# An antibody Fv against a ParE-like toxin domain

The target is a bacterial protein containing a ParE-like toxin domain. The site spans its N-terminal strand, the helix that follows, part of a second helix and neighboring strands.

Target sequence: MKIARTRSFKKEYEKLEVMMRDAVDKKLILLLKNSRHPSLRFKKVKGHAGIWEISITMHYRLLLLIEDNCYTMLRIGTHDILNKI

Starting Fv: VH: QVQLVQSGAEVKKPGSSVKVSCKASGGKSIVYDIGWVRQAPGQGLEWVGSVDFFDGTPNYARKFQGRVTITADKSSNIAYMELTSLRFEDTAVYYCARDDGAYDYIGGPDDDIAYHVWGQGTTVTVSS VL: QSALTQPPSASGSPGQSVTISCTGTYNEGDGYTVGSWYQQHAGKVPKLMIFEVSKRSSGVPDRFSGSKSGNTASLTVSGLQAEDEADYYCSSYSDKLDTTVFGGGTKLTVL

The predicted pose of the binder on its target:
């Protein structure tokens, strides 16, 4: 599996505090090592084919697209990002 | 094969507005950007702005800030560019163009905008 | 005002090589990097030739090559053919400003 991201994801990521960016990076490494790890809480987003969610912390979520052996990072933010897709 | 098909030519008076459409078809990815590039007669290419089709985020060249609105209708795969307060110097061919909106997460040198596919162009003529 | 400077014209004979330069005149903090080249024949839509400094777009022959040194990108066309006669534009994207700019264009004449 390979990781890509959108320009919008990059902008959202860059606005995060350093500790949150580190948390994101750790979860992405974990996603590549073991996508079934319980702390990811990896699940499909209802109504959006190919879009998945992982948990970064209790409050922060990451949305990604899975296509052709690639995880594409779409959004990072609080739980309300699900209402914005 | 990705294709971009634009709306037809427009003739407008100074001070009015124009709205050009660009329909994208044939692509597999749902992550892409549509940019708008114009070319006045005998002149070079000028970037107007763009929109991210997944989340609807627009970006505008400073020159057009306040006069241009670029939108995306995700359900129909149509992008729109509306330019207001038209002037004679806005006479140009307006192209839409598609960029792939995904980049390597790790170690990519630079994000770049690369317009791999272009629409046929829409001629906008501003005359009294 | 264009933030990318290209020579207005270039020329070469069939079989020769021609290099077109594109120099950024931005402040360092504006975040522009020169990365793409477009070809436009008279009356036609632009065509992407080079992206990410040196990658050829699909179907572009390997006699077209791109490179960069500092704020200057170069497009080199080797083995010139009559069909290479066109206008060539460089472009640059700023991640900081979320904007793209084009150079003023270079008219390439094949003698």
């Amino acid at each position: 599996m390979k990781i890509a991201r959108t320009r919008s994801f990059k902008k959202e990521y860059e606005k995060l505090e350093v500790m949150m960016r580190d948390a994101v990076d750790k979860k992405l490494i974990l996603l590549l090592k073991n996508s079934r790890h319980p702390s990811l809480r990896f699940k499909k987003v209802k109504g959006h084919a190919g879009i998945w969610e992982i948990s970064i912390t209790m409050h922060y979520r990451l949305l990604l697209l899975i296509e052709d052996n690639c995880y594409t990072m779409l959004r990072i933010g609080t739980h309300d990002i699900l209402n914005k897709i | 094969q990705v294709q971009l098909v634009q709306s037809g030519a427009e003739v407008k008076k100074p001070g009015s507005s124009v709205k050009v459409s660009c329909k994208a078809s044939g692509g597999k990815s749902i992550v892409y950007d549509i940019g708008w590039v114009r070319q006045a007669p005998g002149q070079g290419l000028e970037w107007v702005g763009s929109v991210d089709f997944f989340d609807g985020t627009p970006n505008y060249a400073r020159k057009f800030q306040g006069r241009v609105t670029i939108t995306a209708d995700k359900s129909s795969n149509i992008a729109y560019m509306e330019l207001t307060s038209l002037r004679f110097e806005d006479t140009a061919v307006y192209y839409c163009a598609r960029d792939d909106g995904a980049y390597d997460y790790i170690g990519g040198p630079d994000d770049d905008i690369a317009y791999h596919v272009w629409g046929q162009g829409t001629t906008v003529t501003v005359s009294s | 005002q264009s933030a990318l400077t290209q020579p207005p014209s270039a020329s070469g004979s069939p079989g020769q090589s021609v290099t077109i330069s594109c120099t950024g005149t931005y402040n360092e903090g504006d975040g522009y990097t020169v990365g793409s080249w477009y070809q436009q024949h008279a009356g036609k839509v632009p065509k992407l030739m080079i992206f990410e400094v040196s990658k050829r777009s699909s179907g572009v022959p390997d006699r077209f090559s791109g490179s960069k040194s500092g704020n200057t990108a170069s497009l080199t066309v080797s083995g010139l053919q009559a069909e290479d006669e066109a206008d060539y534009y460089c472009s640059s994207y700023s991640d900081k400003l979320d904007t793209t700019v084009f150079g003023g264009g270079t008219k390439l004449t094949v003698l």

Numbering runs sequentially along each chain. Binder residues are labelled VH or VL, and all others belong to the target. Every structure and effect here is computed, and none has been confirmed by experiment. Each mutant is made from, and compared with, the best design so far.

## The CDR-H3 aromatics and their neighbors

The first mutant changes VH Ile30 to Val, VH Asp33 to Gly and VH Tyr103 to Phe. The isoleucine rests on Leu65, the aspartate forms a salt bridge with Arg7, and the tyrosine pairs with the Arg5 backbone, packs against both arginines and hydrogen-bonds to Arg7. The combination is predicted to be harmless, with no gain, and is not kept. The packing and backbone pairing survive, but both polar links to Arg7 disappear. Perhaps that arginine has enough other partners, including VH Asp99.

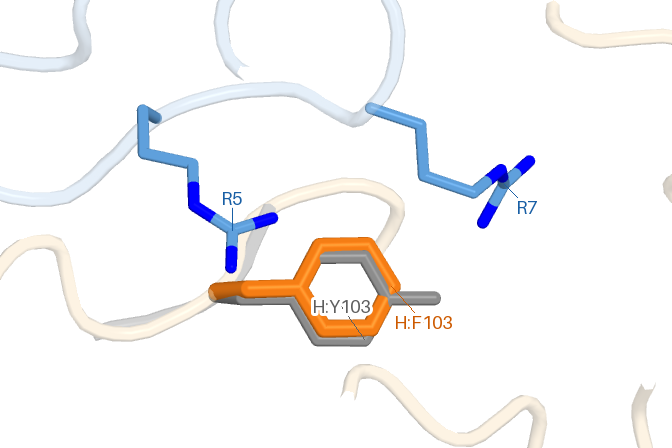
VH Tyr103 to Phe beside Arg5 and Arg7, with the old side chain gray, the new one orange and target residues blue. The close-ups each come from a single predicted structure, whose polar contacts are dashed; a bond that most other predictions lack is treated as absent in the text.

The next mutant changes VH Tyr103, against Arg5 and Arg7, to Val, and VH Tyr105 to Phe. The latter tyrosine pairs with the Ile3 backbone, lies in a pocket formed by Ile3, Ala4, Arg5, Phe9 and Leu28, and hydrogen-bonds to Asp25. Predicted affinity is about the same, so the starting design stays. VH Val103 loses Arg7, while VH Phe105 gives up Asp25 and gains Tyr13. Losses and gains may cancel.

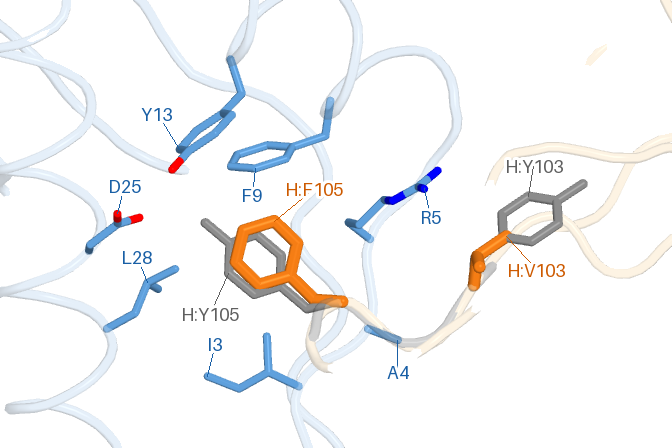
VH Tyr103 to Val and VH Tyr105 to Phe, with Ile3, Arg5, Phe9, Tyr13, Asp25 and Leu28.

Now VH Tyr105, in that pocket, again goes to Phe, alongside VH Asp52 to Glu, where the aspartate only grazes Ser8. The modelled interaction gets stronger, and this becomes the best design so far. The longer glutamate hydrogen-bonds to the side chain and backbone of Ser8, and the phenylalanine again reaches Tyr13. Either edit could contribute.

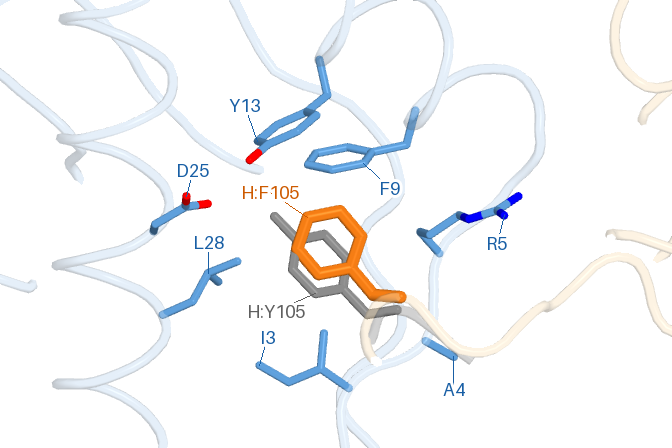
VH Tyr105 to Phe among Ile3, Phe9, Tyr13, Asp25 and Leu28.

Another mutant combines VH Phe54 to Ala, VH Phe105 to Tyr and VL Asp95 to Glu. The first ring covers Ile51, Leu74 and Ile85, the second fills the pocket, and the aspartate pairs with Lys10. This is computed to be unfavorable and is dropped. The Lys10 bridge persists, but alanine reaches only Leu74, and tyrosine trades Ala4 and Tyr13 for Asp25. Lost hydrophobic contact is a plausible cause.

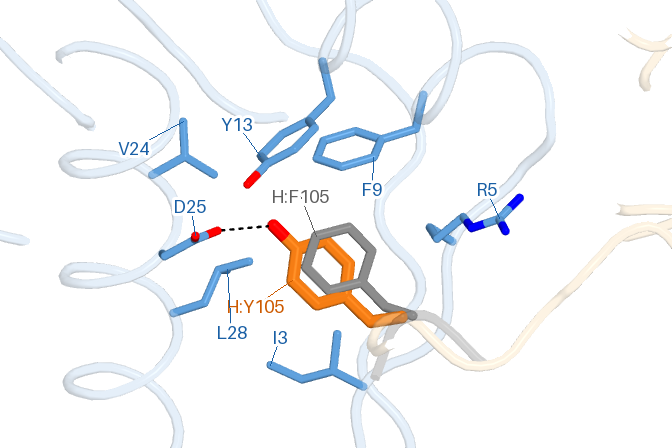
VH Phe105 to Tyr near Ile3, Phe9, Tyr13, Asp25 and Leu28.

## Along the CDR-H3 loop

VH Gly107 to Ser and VH Pro109 to Gly alter two residues with no steady hold on the target. The pair is predicted to boost binding and is carried forward. The serine still makes no lasting contact, and the glycine only brushes Arg5 and Lys10. Contacts do not explain the gain, though removing proline may let the loop settle differently.

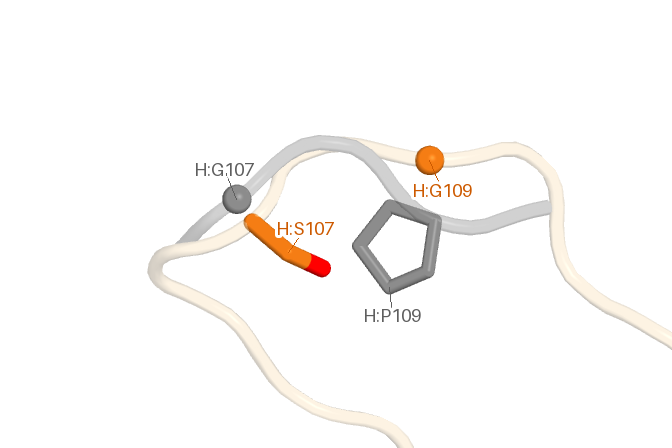
VH Gly107 to Ser and VH Pro109 to Gly, with no target residue near enough to draw.

Next come VH Gly101 to Arg, VH Tyr103 to Trp and VL Asp95 to Tyr. The glycine skims Arg5 and Thr6, the tyrosine holds Arg5 and Arg7, and the aspartate pairs with Lys10. Predicted affinity is much lower, and the edits are discarded. The pose shifts: VH Arg101 takes over the Arg5 backbone pairing, VH Trp103 enters the pocket, and VH Glu52 leaves Ser8. Placing a positive charge near Arg7 and Lys10 while removing a salt bridge probably suits this basic surface poorly.

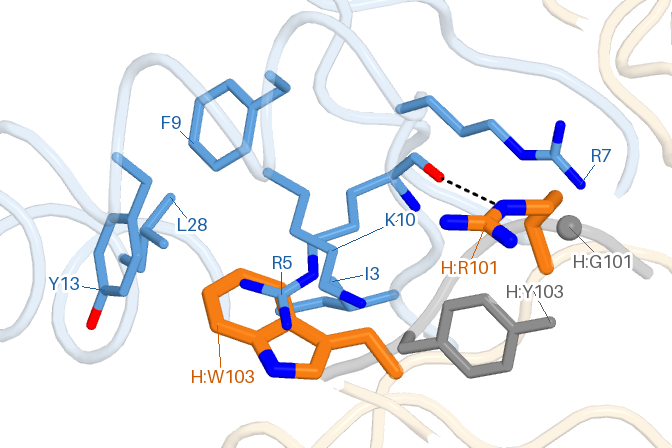
VH Gly101 to Arg and VH Tyr103 to Trp near Ile3, Arg5, Arg7, Phe9 and Lys10, with the old binder overlaid on the new pose.

## CDR-H1 and the target's strands

One mutant changes VH Ile30, which touches Ile51 and Leu65, to Leu, and VH Asp110, which has no steady partner, to Pro. The modelled interaction is essentially unchanged, and neither edit is kept. Leucine retains Leu65 and exchanges Ile51 for a backbone hydrogen bond to Glu67, apparently an even trade. The proline stays clear of the target.

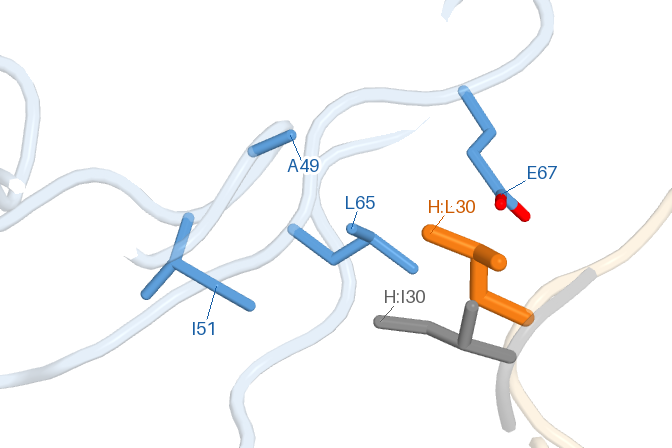
VH Ile30 to Leu beside Ala49, Ile51, Leu65 and Glu67.

VH Ala102 to Val comes with VL Leu97 to Ile. The alanine just reaches Arg5 and Thr72, while the leucine has no steady contact. The pair is predicted to be harmless, and the best design so far stands. Valine packs against Thr72 and isoleucine finds no partner, so the added contact seems worth little.

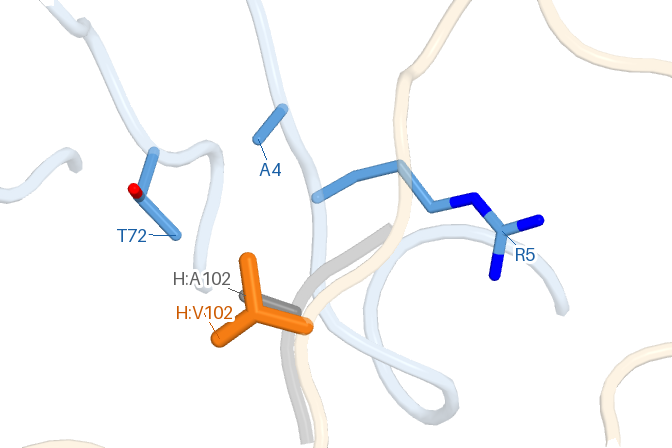
VH Ala102 to Val near Ala4, Arg5 and Thr72.

The following mutant changes VH Ser29, hydrogen-bonded to Glu67, to Val, and the pocket residue VH Phe105 to Tyr. It is predicted to diminish binding sharply and is set aside. Valine sets a nonpolar group against Glu67, tyrosine again gains Asp25 and loses Tyr13, and some contact with Ser8 goes. Both mutants restoring this tyrosine fare worse, which hints at a preference for phenylalanine, although neither isolates it.

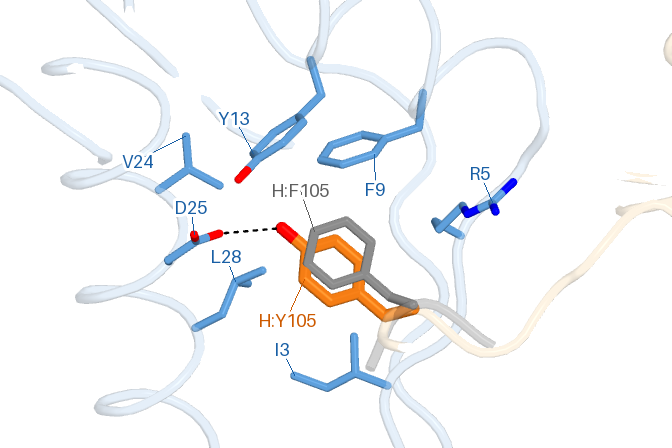
VH Phe105 to Tyr with Ile3, Phe9, Tyr13, Asp25 and Leu28.

VH Ile30 to Leu and VH Tyr103 to Phe now appear together, replacing residues that contact Ile51 and Leu65, and Arg5 and Arg7, respectively. The modelled interaction gets weaker, so both are dropped. Leucine keeps neither hydrophobic contact, making only a backbone bond to Glu67, and phenylalanine cannot hydrogen-bond to Arg7. Each edit was tolerated in other company, so the losses may add up.

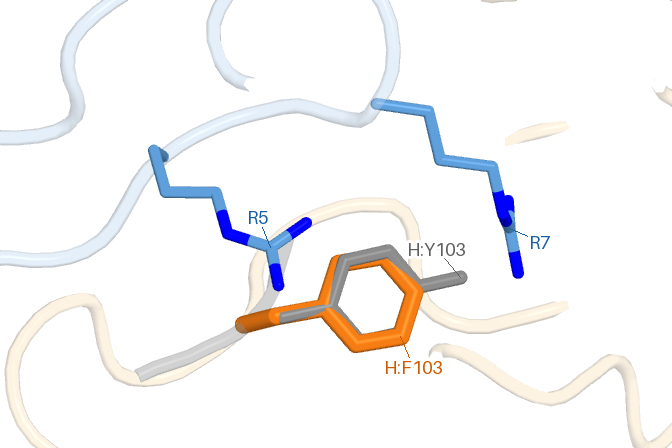
VH Tyr103 to Phe against Arg5 and Arg7.

Another mutant carries VH Ser29 to Asn, VH Glu52 to Asp and VH Ala102 to Val. The serine bonds to Glu67, the glutamate to Ser8, and the alanine grazes Arg5 and Thr72. The set is predicted to be harmful and is not retained. Valine again meets Thr72, but asparagine and aspartate both lose their predecessors' hydrogen bonds, which together may account for the decline.

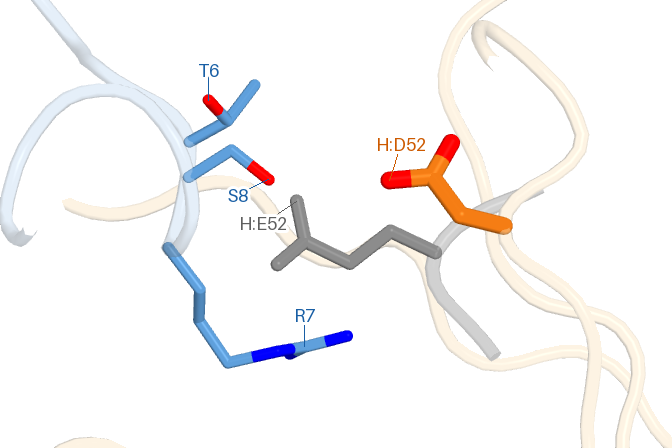
VH Glu52 to Asp near Thr6, Arg7 and Ser8.

## The target's helices

The next edits are VH Gly101 to Asn, VH Ile106 to Trp and VL Asp95 to Glu. The glycine lies lightly against Arg5 and Thr6, the isoleucine hardly reaches Ile3, and the aspartate pairs with Lys10. Predicted affinity is higher, making this the best design so far. Asparagine packs against Thr6 and Arg7 and bonds to the Arg7 backbone, tryptophan covers Leu28 and Ile29, and glutamate preserves the salt bridge. Although some Ser8 contacts fade, filling two underused positions plausibly explains the gain.

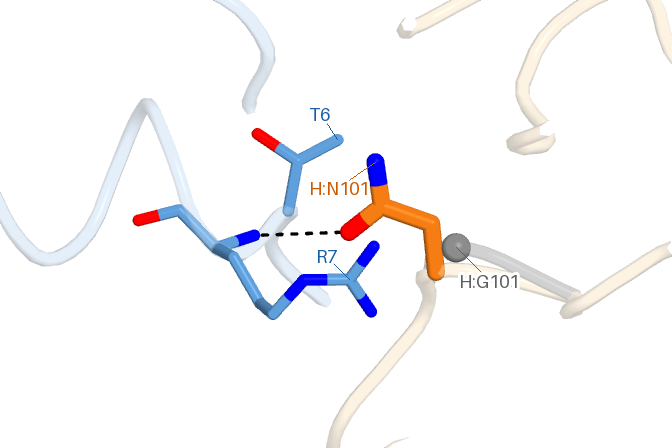
VH Gly101 to Asn beside Thr6 and Arg7.

VH Phe105 to Asn, VL Tyr93 to Ser and VL Asp98 to Asn replace the pocket ring, a ring against Arg7 and a salt bridge to Lys11. The mutant is computed to be strongly unfavorable and is discarded. VH Asn105 loses the pocket and the Ile3 pairing, bonding to Arg5 instead, while VH Trp106 moves toward Phe9. The serine loses Arg7, and Lys11 is left with a neutral hydrogen bond. A small polar residue probably suits this hydrophobic pocket badly, but all three edits could matter.

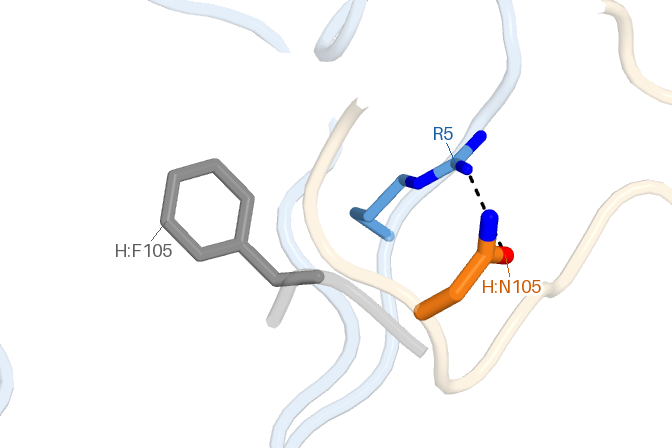
VH Phe105 to Asn near Arg5, with the old binder overlaid on the new pose.

VH Asp111, which bridges Arg5 and Lys10 and touches Arg7, next becomes Glu, while VH Ile113, resting on Arg7, becomes Thr. This is predicted to diminish binding and is not kept. Both salt bridges remain and threonine hydrogen-bonds to Arg7, but both positions stop packing against it, and VH Gly109 loses its backbone bond to Lys10. Fit seems to matter here as well as charge.

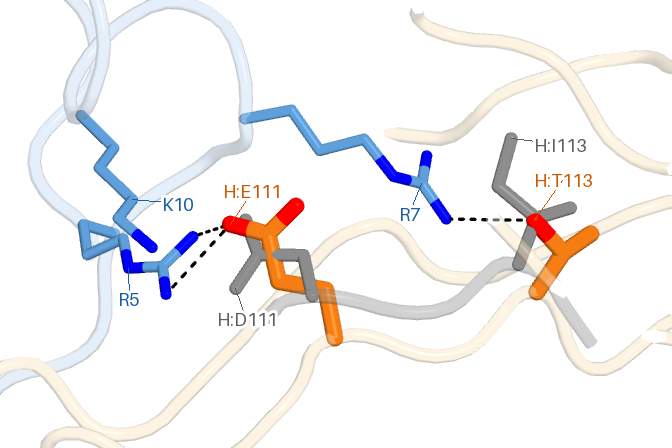
VH Asp111 to Glu and VH Ile113 to Thr with Arg5, Arg7 and Lys10.

## Around Arg7 and Ser8

VH Glu52 to Leu and VH Asp55 to Thr replace acids that bond to Ser8 and Arg75, respectively. Predicted affinity holds roughly level, and the best design so far stays. Leucine only brushes Arg7 and Ser8, and threonine has no steady partner. These polar links appear dispensable in this design, perhaps because water can replace them.

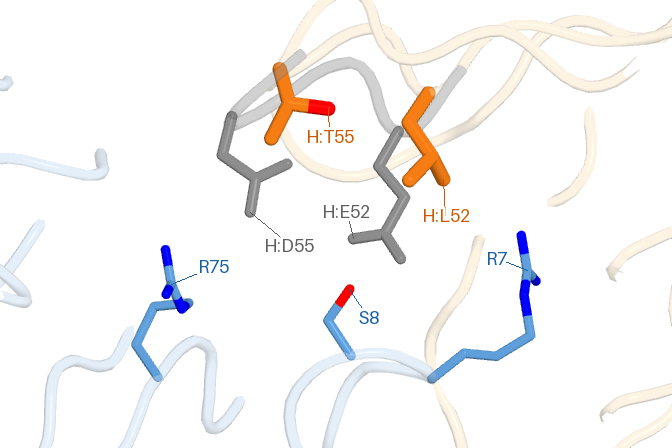
VH Glu52 to Leu and VH Asp55 to Thr near Arg7, Ser8 and Arg75.

A further mutant combines VH Asp99 to Trp, VH Trp106 to Val and VH Asp112 to Phe. The first residue forms a salt bridge with Arg7, the second covers Leu28 and Ile29, and the third grazes Arg7. The modelled interaction gets far weaker, and the edits are dropped. None of the replacements makes substantial contact. Removing two acids near Arg7 and uncovering the hydrophobic patch are both likely costs.

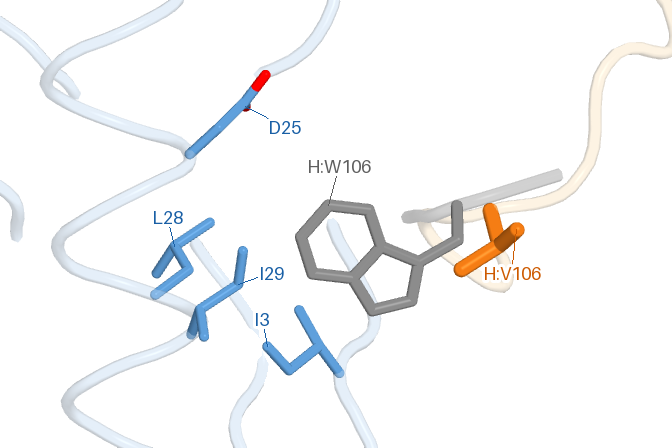
VH Trp106 to Val with Ile3, Asp25, Leu28 and Ile29.

## The whole interface

The best design overall carries VH Asp52 to Glu, VH Gly101 to Asn, VH Tyr105 to Phe, VH Ile106 to Trp, VH Gly107 to Ser, VH Pro109 to Gly and VL Asp95 to Glu. Its predicted affinity is much higher than the starting design's, and its interface is modelled with confidence.

Final Fv: VH: QVQLVQSGAEVKKPGSSVKVSCKASGGKSIVYDIGWVRQAPGQGLEWVGSVEFFDGTPNYARKFQGRVTITADKSSNIAYMELTSLRFEDTAVYYCARDDNAYDFWSGGDDDIAYHVWGQGTTVTVSS VL: QSALTQPPSASGSPGQSVTISCTGTYNEGDGYTVGSWYQQHAGKVPKLMIFEVSKRSSGVPDRFSGSKSGNTASLTVSGLQAEDEADYYCSSYSEKLDTTVFGGGTKLTVL

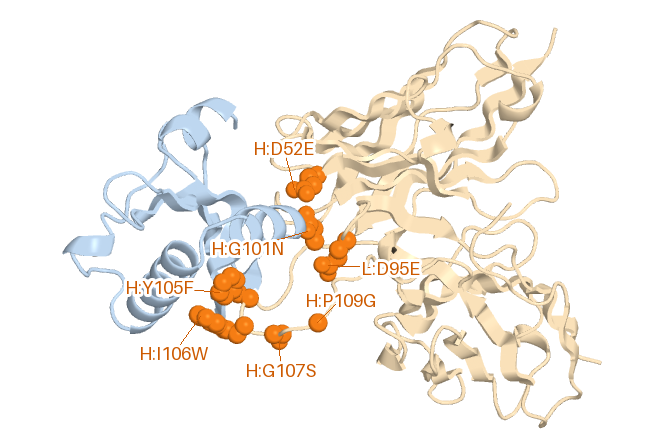
The final complex, with the target pale blue, the binder pale orange and side chains that differ from the start as orange spheres.

Since the edits come in groups, individual preferences are inferences. The predictions favor a CDR-H3 that pairs with the backbone of Ile3 and Arg5 through VH Phe105 and VH Tyr103. They favor large hydrophobic side chains at three places: VH Phe105 in the pocket by Phe9 and Tyr13, VH Trp106 over Leu28 and Ile29, and VH Phe54 on Ile51, Leu74 and Ile85.

The basic stretch from Arg5 to Lys11 is best met by acids at VH 99, VH 111, VL 95 and VL 98, with VH Asn101, VH Ile113 and VL Tyr93 packed around Arg7. Serine at VH 29 suits Glu67, and the loop does well with VH Ser107 and VH Gly109, while VH 52 and VH 55 appear more forgiving. The predictions argue against shrinking the large hydrophobic residues, putting a polar group in the pocket, stripping acids from the basic stretch or adding positive charge beside it.